# Fitting a minibinder to NapF

The starting design is an 85-residue minibinder modelled against the ferredoxin-type protein NapF.

Starting binder: QPFERARELFRRIFPDRPDYRIVELAVIDEERGIYLLAFSRRRNGRIRYFIMLLVGDKPKVLVLTILSEEEAREARRRIVERYAQ

Target: MVLSRRAFFTGQRNAVTGAIALPWWRHQAGCDGCGHCVTACETQIVQLRAGAFPQLDFQRGECTFCAACVDACPQPLFHPREQRPWQQRIRISHHCLSFQGVDCRSCQESCAQQAIVFRLTAHGIAQPETTPQHCTGCGACIAPCPVSATGLHHEPE

Structure prediction before any mutation:
Amino acid sequence: MVLSRRAFFTGQRNAVTGAIALPWWRHQAGCDGCGHCVTACETQIVQLRAGAFPQLDFQRGECTFCAACVDACPQPLFHPREQRPWQQRIRISHHCLSFQGVDCRSCQESCAQQAIVFRLTAHGIAQPETTPQHCTGCGACIAPCPVSATGLHHEPE
Amino acid sequence: QPFERARELFRRIFPDRPDYRIVELAVIDEERGIYLLAFSRRRNGRIRYFIMLLVGDKPKVLVLTILSEEEAREARRRIVERYAQ
Repeated sequence: MVLSRRAFFTGQRNAVTGAIALPWWRHQAGCDGCGHCVTACETQIVQLRAGAFPQLDFQRGECTFCAACVDACPQPLFHPREQRPWQQRIRISHHCLSFQGVDCRSCQESCAQQAIVFRLTAHGIAQPETTPQHCTGCGACIAPCPVSATGLHHEPE
Repeated sequence: QPFERARELFRRIFPDRPDYRIVELAVIDEERGIYLLAFSRRRNGRIRYFIMLLVGDKPKVLVLTILSEEEAREARRRIVERYAQ
């Protein structure tokens, strides 16, 4: 008997797998692995592995959109910083402690954009609602979540 | 036993999760039923600390900024001062 192929390959893997490129990243070849973007990042969230484009680790902090990574890169690998940095927006999964009867406001307290509000329910603990149009995708709410229920998802326009 | 209640809640939230560990259990106010459970989470080589209060039967997470061990001790001190009244 084989467990559901859908659950094995799609349900759990997709919730945690997205590599997040730097803000304004063009997604084209040309990175030589110099590491200037890693050194330039003021919150130290950029990491670079051999053979991969630079990626963000939001367990270390948030993106402040300072564009230091853009300024440090000697290659034409970034869009102009006058453009939107990316299409990443907050999503909160059902693993959130508020759905398990634990009062938690970690993500709301970490969000400077007021993209997360909590609404009291008739029978329990207040539960989160997101306003994606307020979200910059900065990742500030990710590390503070005790259960990793906060994540970023690509939201087209 | 209040600490057993705290441990049971922790096990329910984090079943079989070795990346989560209880760091401290403390009584904040026995008469009001306020207990503290501090725990850590290891992720991507970093350890982050969280504080959960049990207030009667209603668990609540209160300290949610980046927590080094030093910051966790300071947050605990402030919580004890705030809720010991």

The binder sits mainly against NapF loops. Its Phe14, Tyr20, Phe39 and Phe50 gather around target Pro146 and Val147, while its Arg41 hydrogen-bonds to the nearby backbone. Its fourth strand pairs with the backbone of target Asp103.

All structures here are model-generated, and all effects on binding are computed from them rather than measured. Each mutant carries substitutions in the binder and is compared with the reference, the best design so far.

## Mutant 1

What happens with p.Phe14Ile, p.Tyr20Glu and p.Phe50Asn?

Prediction: They strongly destabilize the complex, and no reliable pose emerges. In the reference, Phe14 rests on target Val147, Tyr20 hydrogen-bonds to the backbone of target Pro146, and Phe50 covers target Cys145 and Pro146. Removing these rings probably uncovers a nonpolar patch, though their separate effects are unknown.

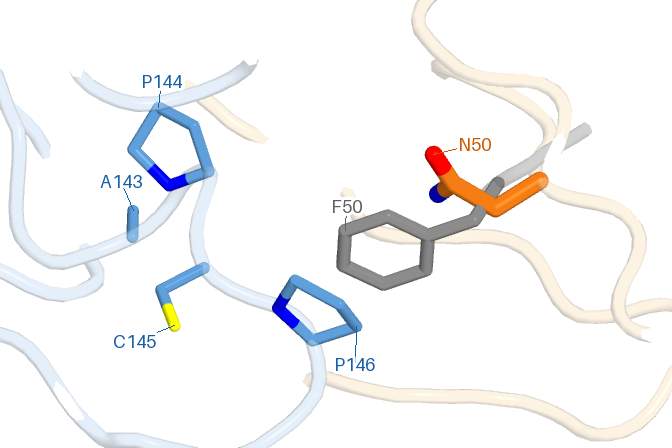
p.Phe50Asn near target Cys145 and Pro146, with the old side chain gray, the new one orange and target residues blue. The close-ups each come from a single predicted structure, whose polar contacts are dashed; the description keeps to bonds found in a majority of the models.

## Mutant 2

How do p.Ile13Arg and p.Leu64Thr fare?

Prediction: The complex is greatly destabilized, with no dependable placement. Ile13, in the binder's first helix, lay against target Leu97, while its loop residue Leu64 grazed target Ser106, Ser110 and Pro144. A charge beside leucine may be a poor match, but threonine could also contribute.

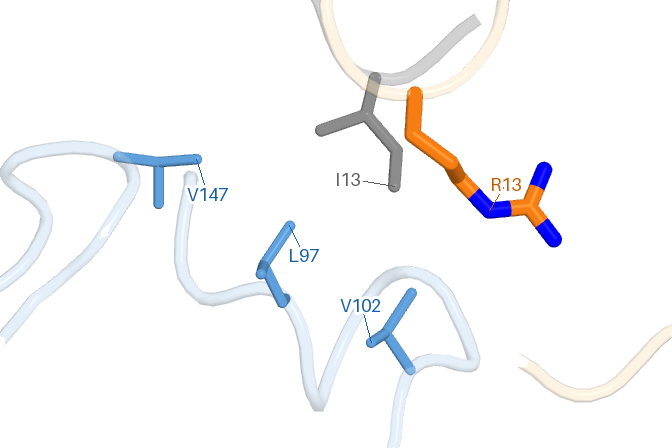
p.Ile13Arg with target Leu97, Val102 and Val147.

## Mutant 3

What follows from p.Tyr20Glu with p.Lys60His?

Prediction: The pair destabilizes the complex and leaves the pose uncertain. Charged glutamate cannot donate the hydrogen bond that Tyr20 gave the backbone of target Pro146. Mostly neutral histidine may also suit target Asp103 less well than lysine did.

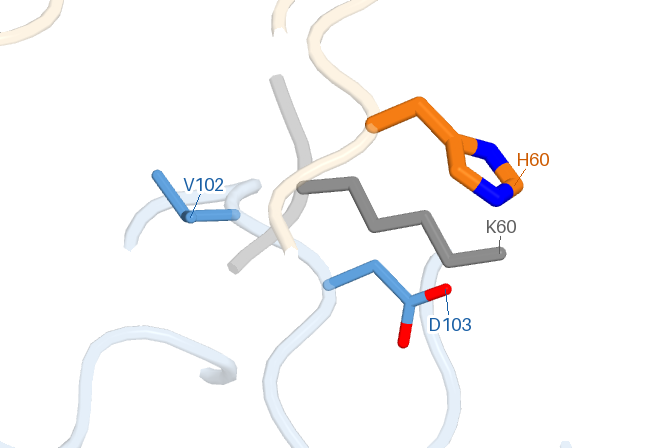
p.Lys60His with target Val102 and Asp103.

## Mutant 4

What do p.Ile13Leu and p.Asp16Pro do?

Prediction: They stabilize the complex, and this mutant becomes the reference. Where isoleucine met target Leu97, Leu13 also reaches target Gln100 and Val102, suggesting that branching farther from the backbone fits better. Pro16, like the aspartate it replaces, makes no lasting contact but might stiffen its loop. Elsewhere, binder Lys60 gains a salt bridge to target Asp103. Neither substitution can be credited alone.

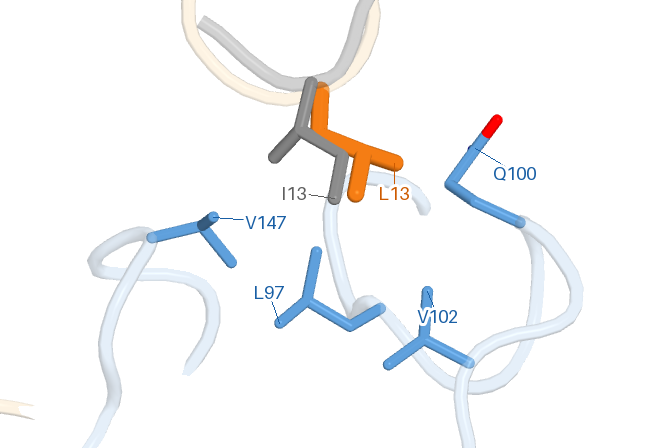
p.Ile13Leu with target Leu97, Gln100, Val102 and Val147.

## Mutant 5

How does the complex respond to p.Arg41Met, p.Arg43Asn and p.Arg48Tyr?

Prediction: It is sharply destabilized, and the binder cannot be placed reliably. On the binder's second strand, Arg41 hydrogen-bonded to target Gln59 and the Ala143 and Cys145 backbone, and Arg43 to target Ser148. On its third, Arg48 leaned on target Ala143. The replacements probably lack arginine's combination of reach and hydrogen-bond donors.

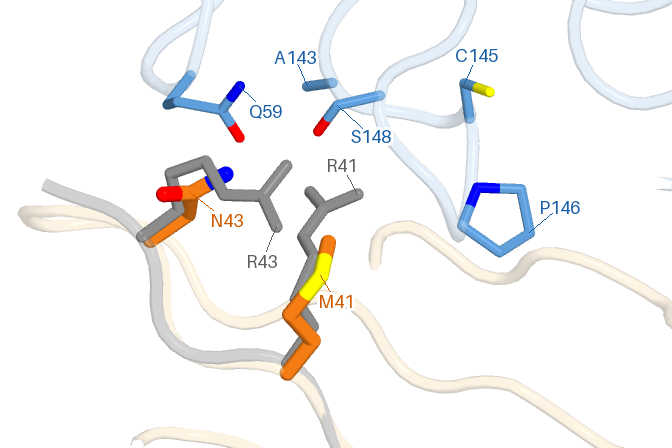
p.Arg41Met and p.Arg43Asn with target Gln59, Ala143, Cys145 and Ser148.

## Mutant 6

What is the effect of p.Pro18Glu and p.Ala72Leu?

Prediction: Together they stabilize the complex, and both join the reference. Neither position 18, in a loop, nor position 72, in the second helix, contacts NapF consistently before or after. Binder Phe14 gains packing against target Leu97, but the contacts offer no direct explanation.

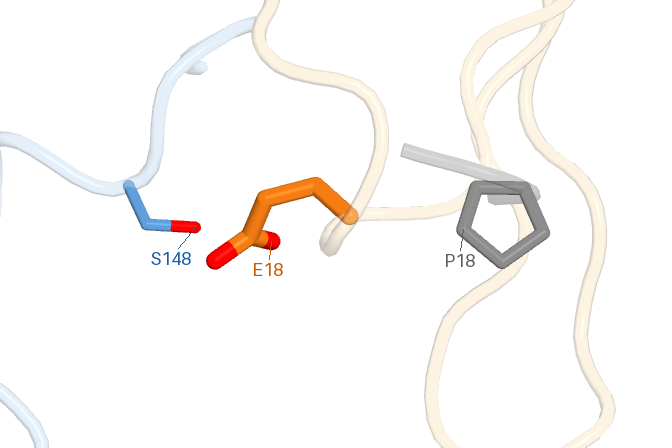
p.Pro18Glu with target Ser148.

## Mutant 7

What comes of p.Phe14Trp, p.Arg43Val and p.Arg46Pro?

Prediction: The complex is strongly destabilized. Trp14 keeps its packing and adds a hydrogen bond to the backbone of target Pro146, and Pro46 removes a like charge beside target Arg60. However, Val43 loses the bond to target Ser148, and binder Arg41 trades its bonds to target Gln59 and Ala143 for one to that serine. Proline, lacking a backbone hydrogen-bond donor, may also disrupt the third strand, outweighing the local gains.

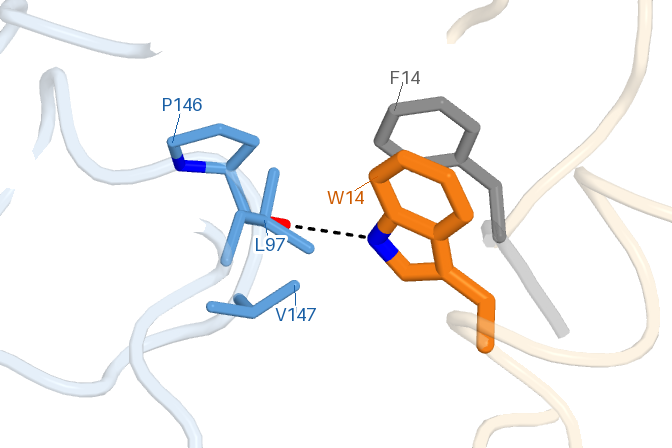
p.Phe14Trp with target Leu97, Pro146 and Val147.

## Mutant 8

How do p.Phe50Tyr and p.Lys60Arg compare with the reference?

Prediction: Stability is essentially unchanged, so the reference stays. Tyr50 keeps a ring on target Pro146 but loses target Cys145, while Arg60 turns packing against target Asp103 into a salt bridge. Binder Arg41 exchanges its bonds to target Gln59, Ala143 and Cys145 for one to target Ser148. Gains and losses may cancel.

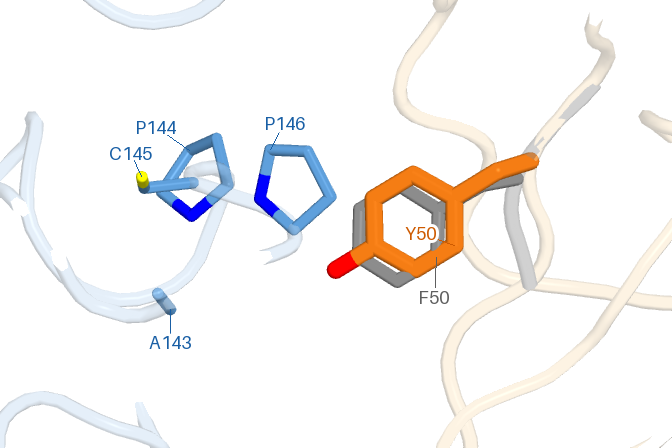
p.Phe50Tyr with target Ala143 through Pro146.

## Mutant 9

What results from p.Leu13Gln, p.Arg41Tyr and p.Arg43Gln?

Prediction: This combination severely destabilizes the complex, giving no trustworthy pose. Polar glutamine replaces the leucine that fitted against target Leu97, Gln100 and Val102. The arginines that bonded to NapF's Ala143 to Ser148 loop also disappear, so both patches may suffer.

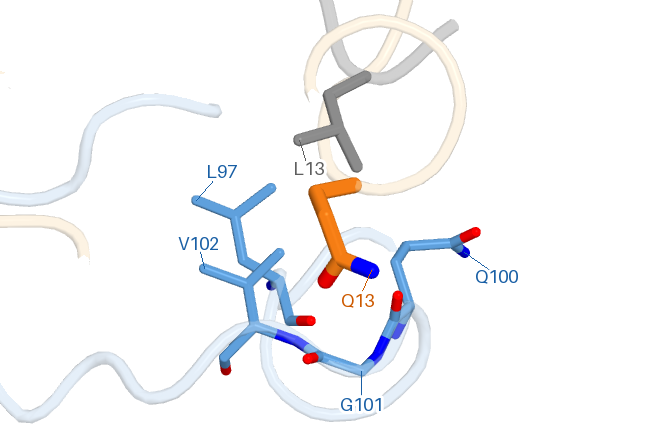
p.Leu13Gln with target Leu97, Gln100 and Val102.

## Mutant 10

What about p.Glu18Gln with p.Arg41Tyr?

Prediction: They greatly destabilize the complex, and its arrangement is unresolved. Binder Glu18 had no persistent contact, whereas Arg41 bonded to target Gln59 and the backbone of target Ala143, Cys145 and Pro146. Tyrosine is the likelier cause, since its single hydroxyl cannot reproduce that network.

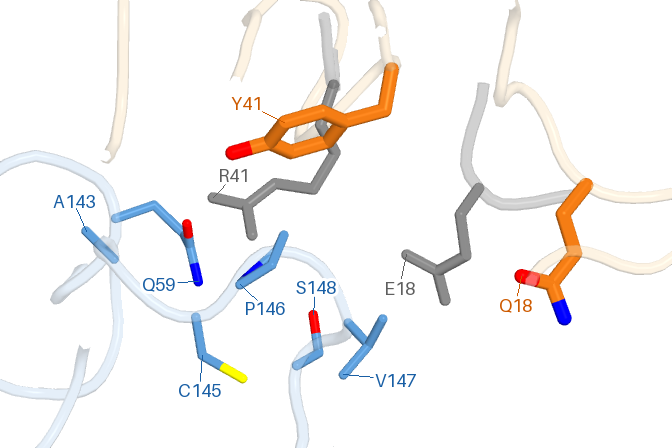
p.Arg41Tyr and p.Glu18Gln with target Gln59, Ala143, Cys145 and Pro146.

## Mutant 11

How do p.Arg41Glu and p.Phe50Asp affect the complex?

Prediction: They destabilize it heavily, leaving no convincing pose. Glutamate would face the NapF backbone oxygens that accepted arginine's hydrogen bonds, and aspartate would put a charge where a ring covered target Cys145 and Pro146. Both are plausible mismatches.

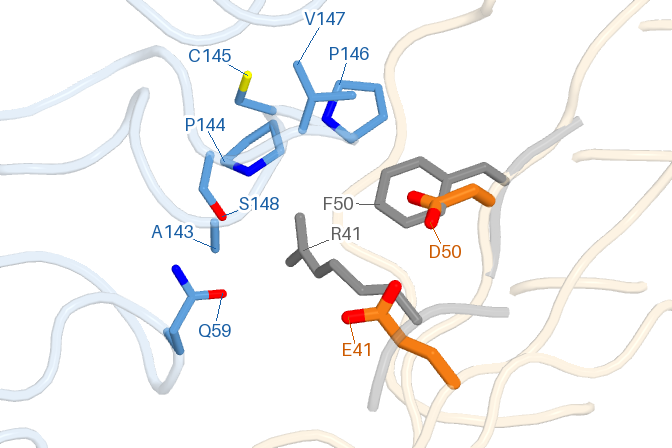
p.Arg41Glu and p.Phe50Asp with target Gln59 and Ala143 through Ser148.

## Mutant 12

What happens when p.Arg12Leu, p.Lys58Arg and p.Val61Leu are combined?

Prediction: The complex is stabilized, and all three are carried forward. On the binder's fourth strand, Leu61 retains valine's backbone bond to target Asp103 and its packing against target Cys104, while extending to target Pro146. Binder Arg58 newly brushes target Gly124 and Ile125, Arg48 gains contact with target Pro144, and position 12 still has no steady partner. Leucine's extra carbon may fill a gap, although its contribution is not isolated.

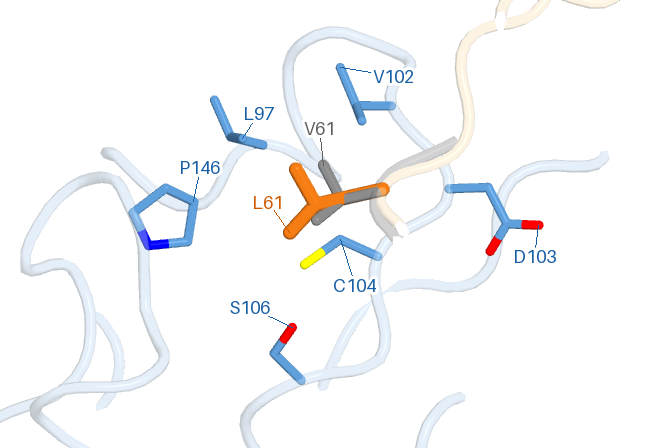
p.Val61Leu with target Asp103, Cys104 and Pro146.

## Mutant 13

What do p.Pro15Ser and p.Gly56Asp bring?

Prediction: The complex is about as stable as before, and neither is kept. Both loop positions lack sustained contact with NapF in either form, which probably explains the tolerance.

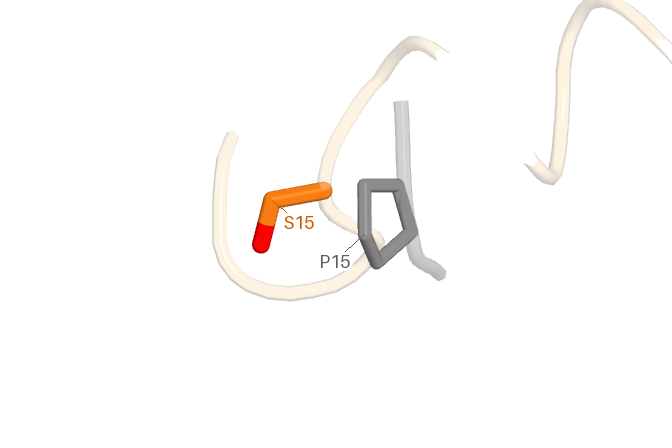
p.Pro15Ser, with no target residue near enough to draw.

## Mutant 14

How does p.Phe50Glu fare alongside p.Val63Tyr?

Prediction: The two strongly destabilize the complex, and no clear pose remains. Binder Phe50 lay on target Pro146, and its loop residue Val63 nestled against target Arg105, Ser106 and Glu109. Glutamate probably forfeits nonpolar packing, as asparagine and aspartate would at position 50, while tyrosine may crowd valine's site.

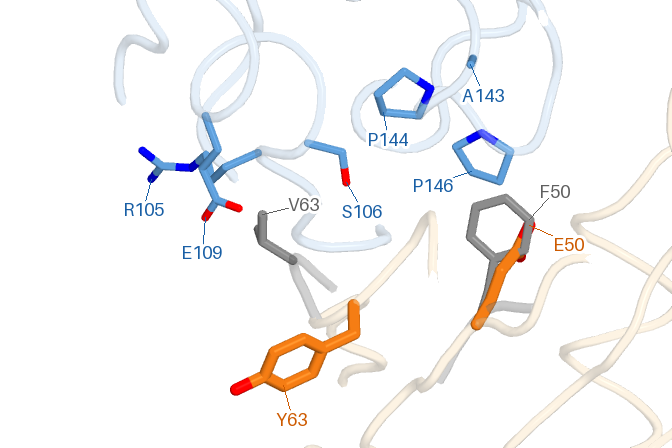
p.Val63Tyr and p.Phe50Glu with target Arg105, Ser106, Glu109 and Pro146.

## Mutant 15

What is the outcome of p.Leu9Ile with p.Tyr20Ser?

Prediction: A large destabilization follows, so the reference stands. Binder Tyr20 both packed against and hydrogen-bonded to target Pro146, and Ser20 does neither. Binder Arg48 also loses target Pro144. Position 9 has no regular contact either way, so serine's short reach is the likelier cause, despite its hydroxyl.

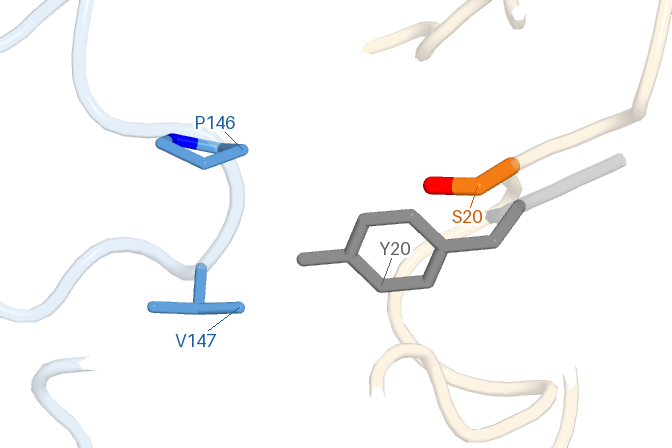
p.Tyr20Ser with target Pro146 and Val147.

## What NapF wants from a binder

The best design is mutant 12, predicted to form a far more stable complex than the starting design, with a confidently modelled interface. It carries p.Arg12Leu, p.Ile13Leu, p.Asp16Pro, p.Pro18Glu, p.Lys58Arg, p.Val61Leu and p.Ala72Leu.

Final binder: QPFERARELFRLLFPPREDYRIVELAVIDEERGIYLLAFSRRRNGRIRYFIMLLVGDRPKLLVLTILSEEELREARRRIVERYAQ

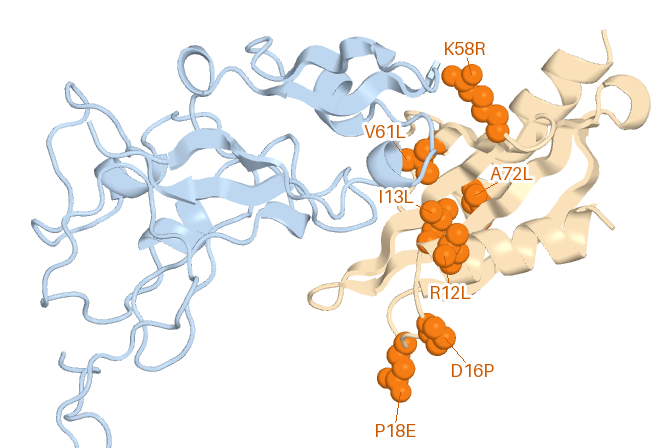
The final complex, with NapF pale blue, the binder pale orange and side chains that differ from the start as orange spheres.

The predictions favor an aromatic cover over target Pro146 and Val147, built from binder Phe14, Tyr20, Phe39 and Phe50, with tyrosine apparently tolerated at 50. They favor leucine at binder position 13, against target Leu97 and Val102, and at 61, against target Cys104 and Pro146. Around this core, the best design keeps Arg41 and Arg43 as long hydrogen-bond donors, a compact Val63, and the fourth strand's backbone pairing with target Asp103.

Because substitutions came in groups, the cautions are inferences. The predictions argue against small or charged replacements for the binder's rings at 20 and 50, polar side chains at 13, losing the arginines at 41 and 43, and possibly proline in the third strand.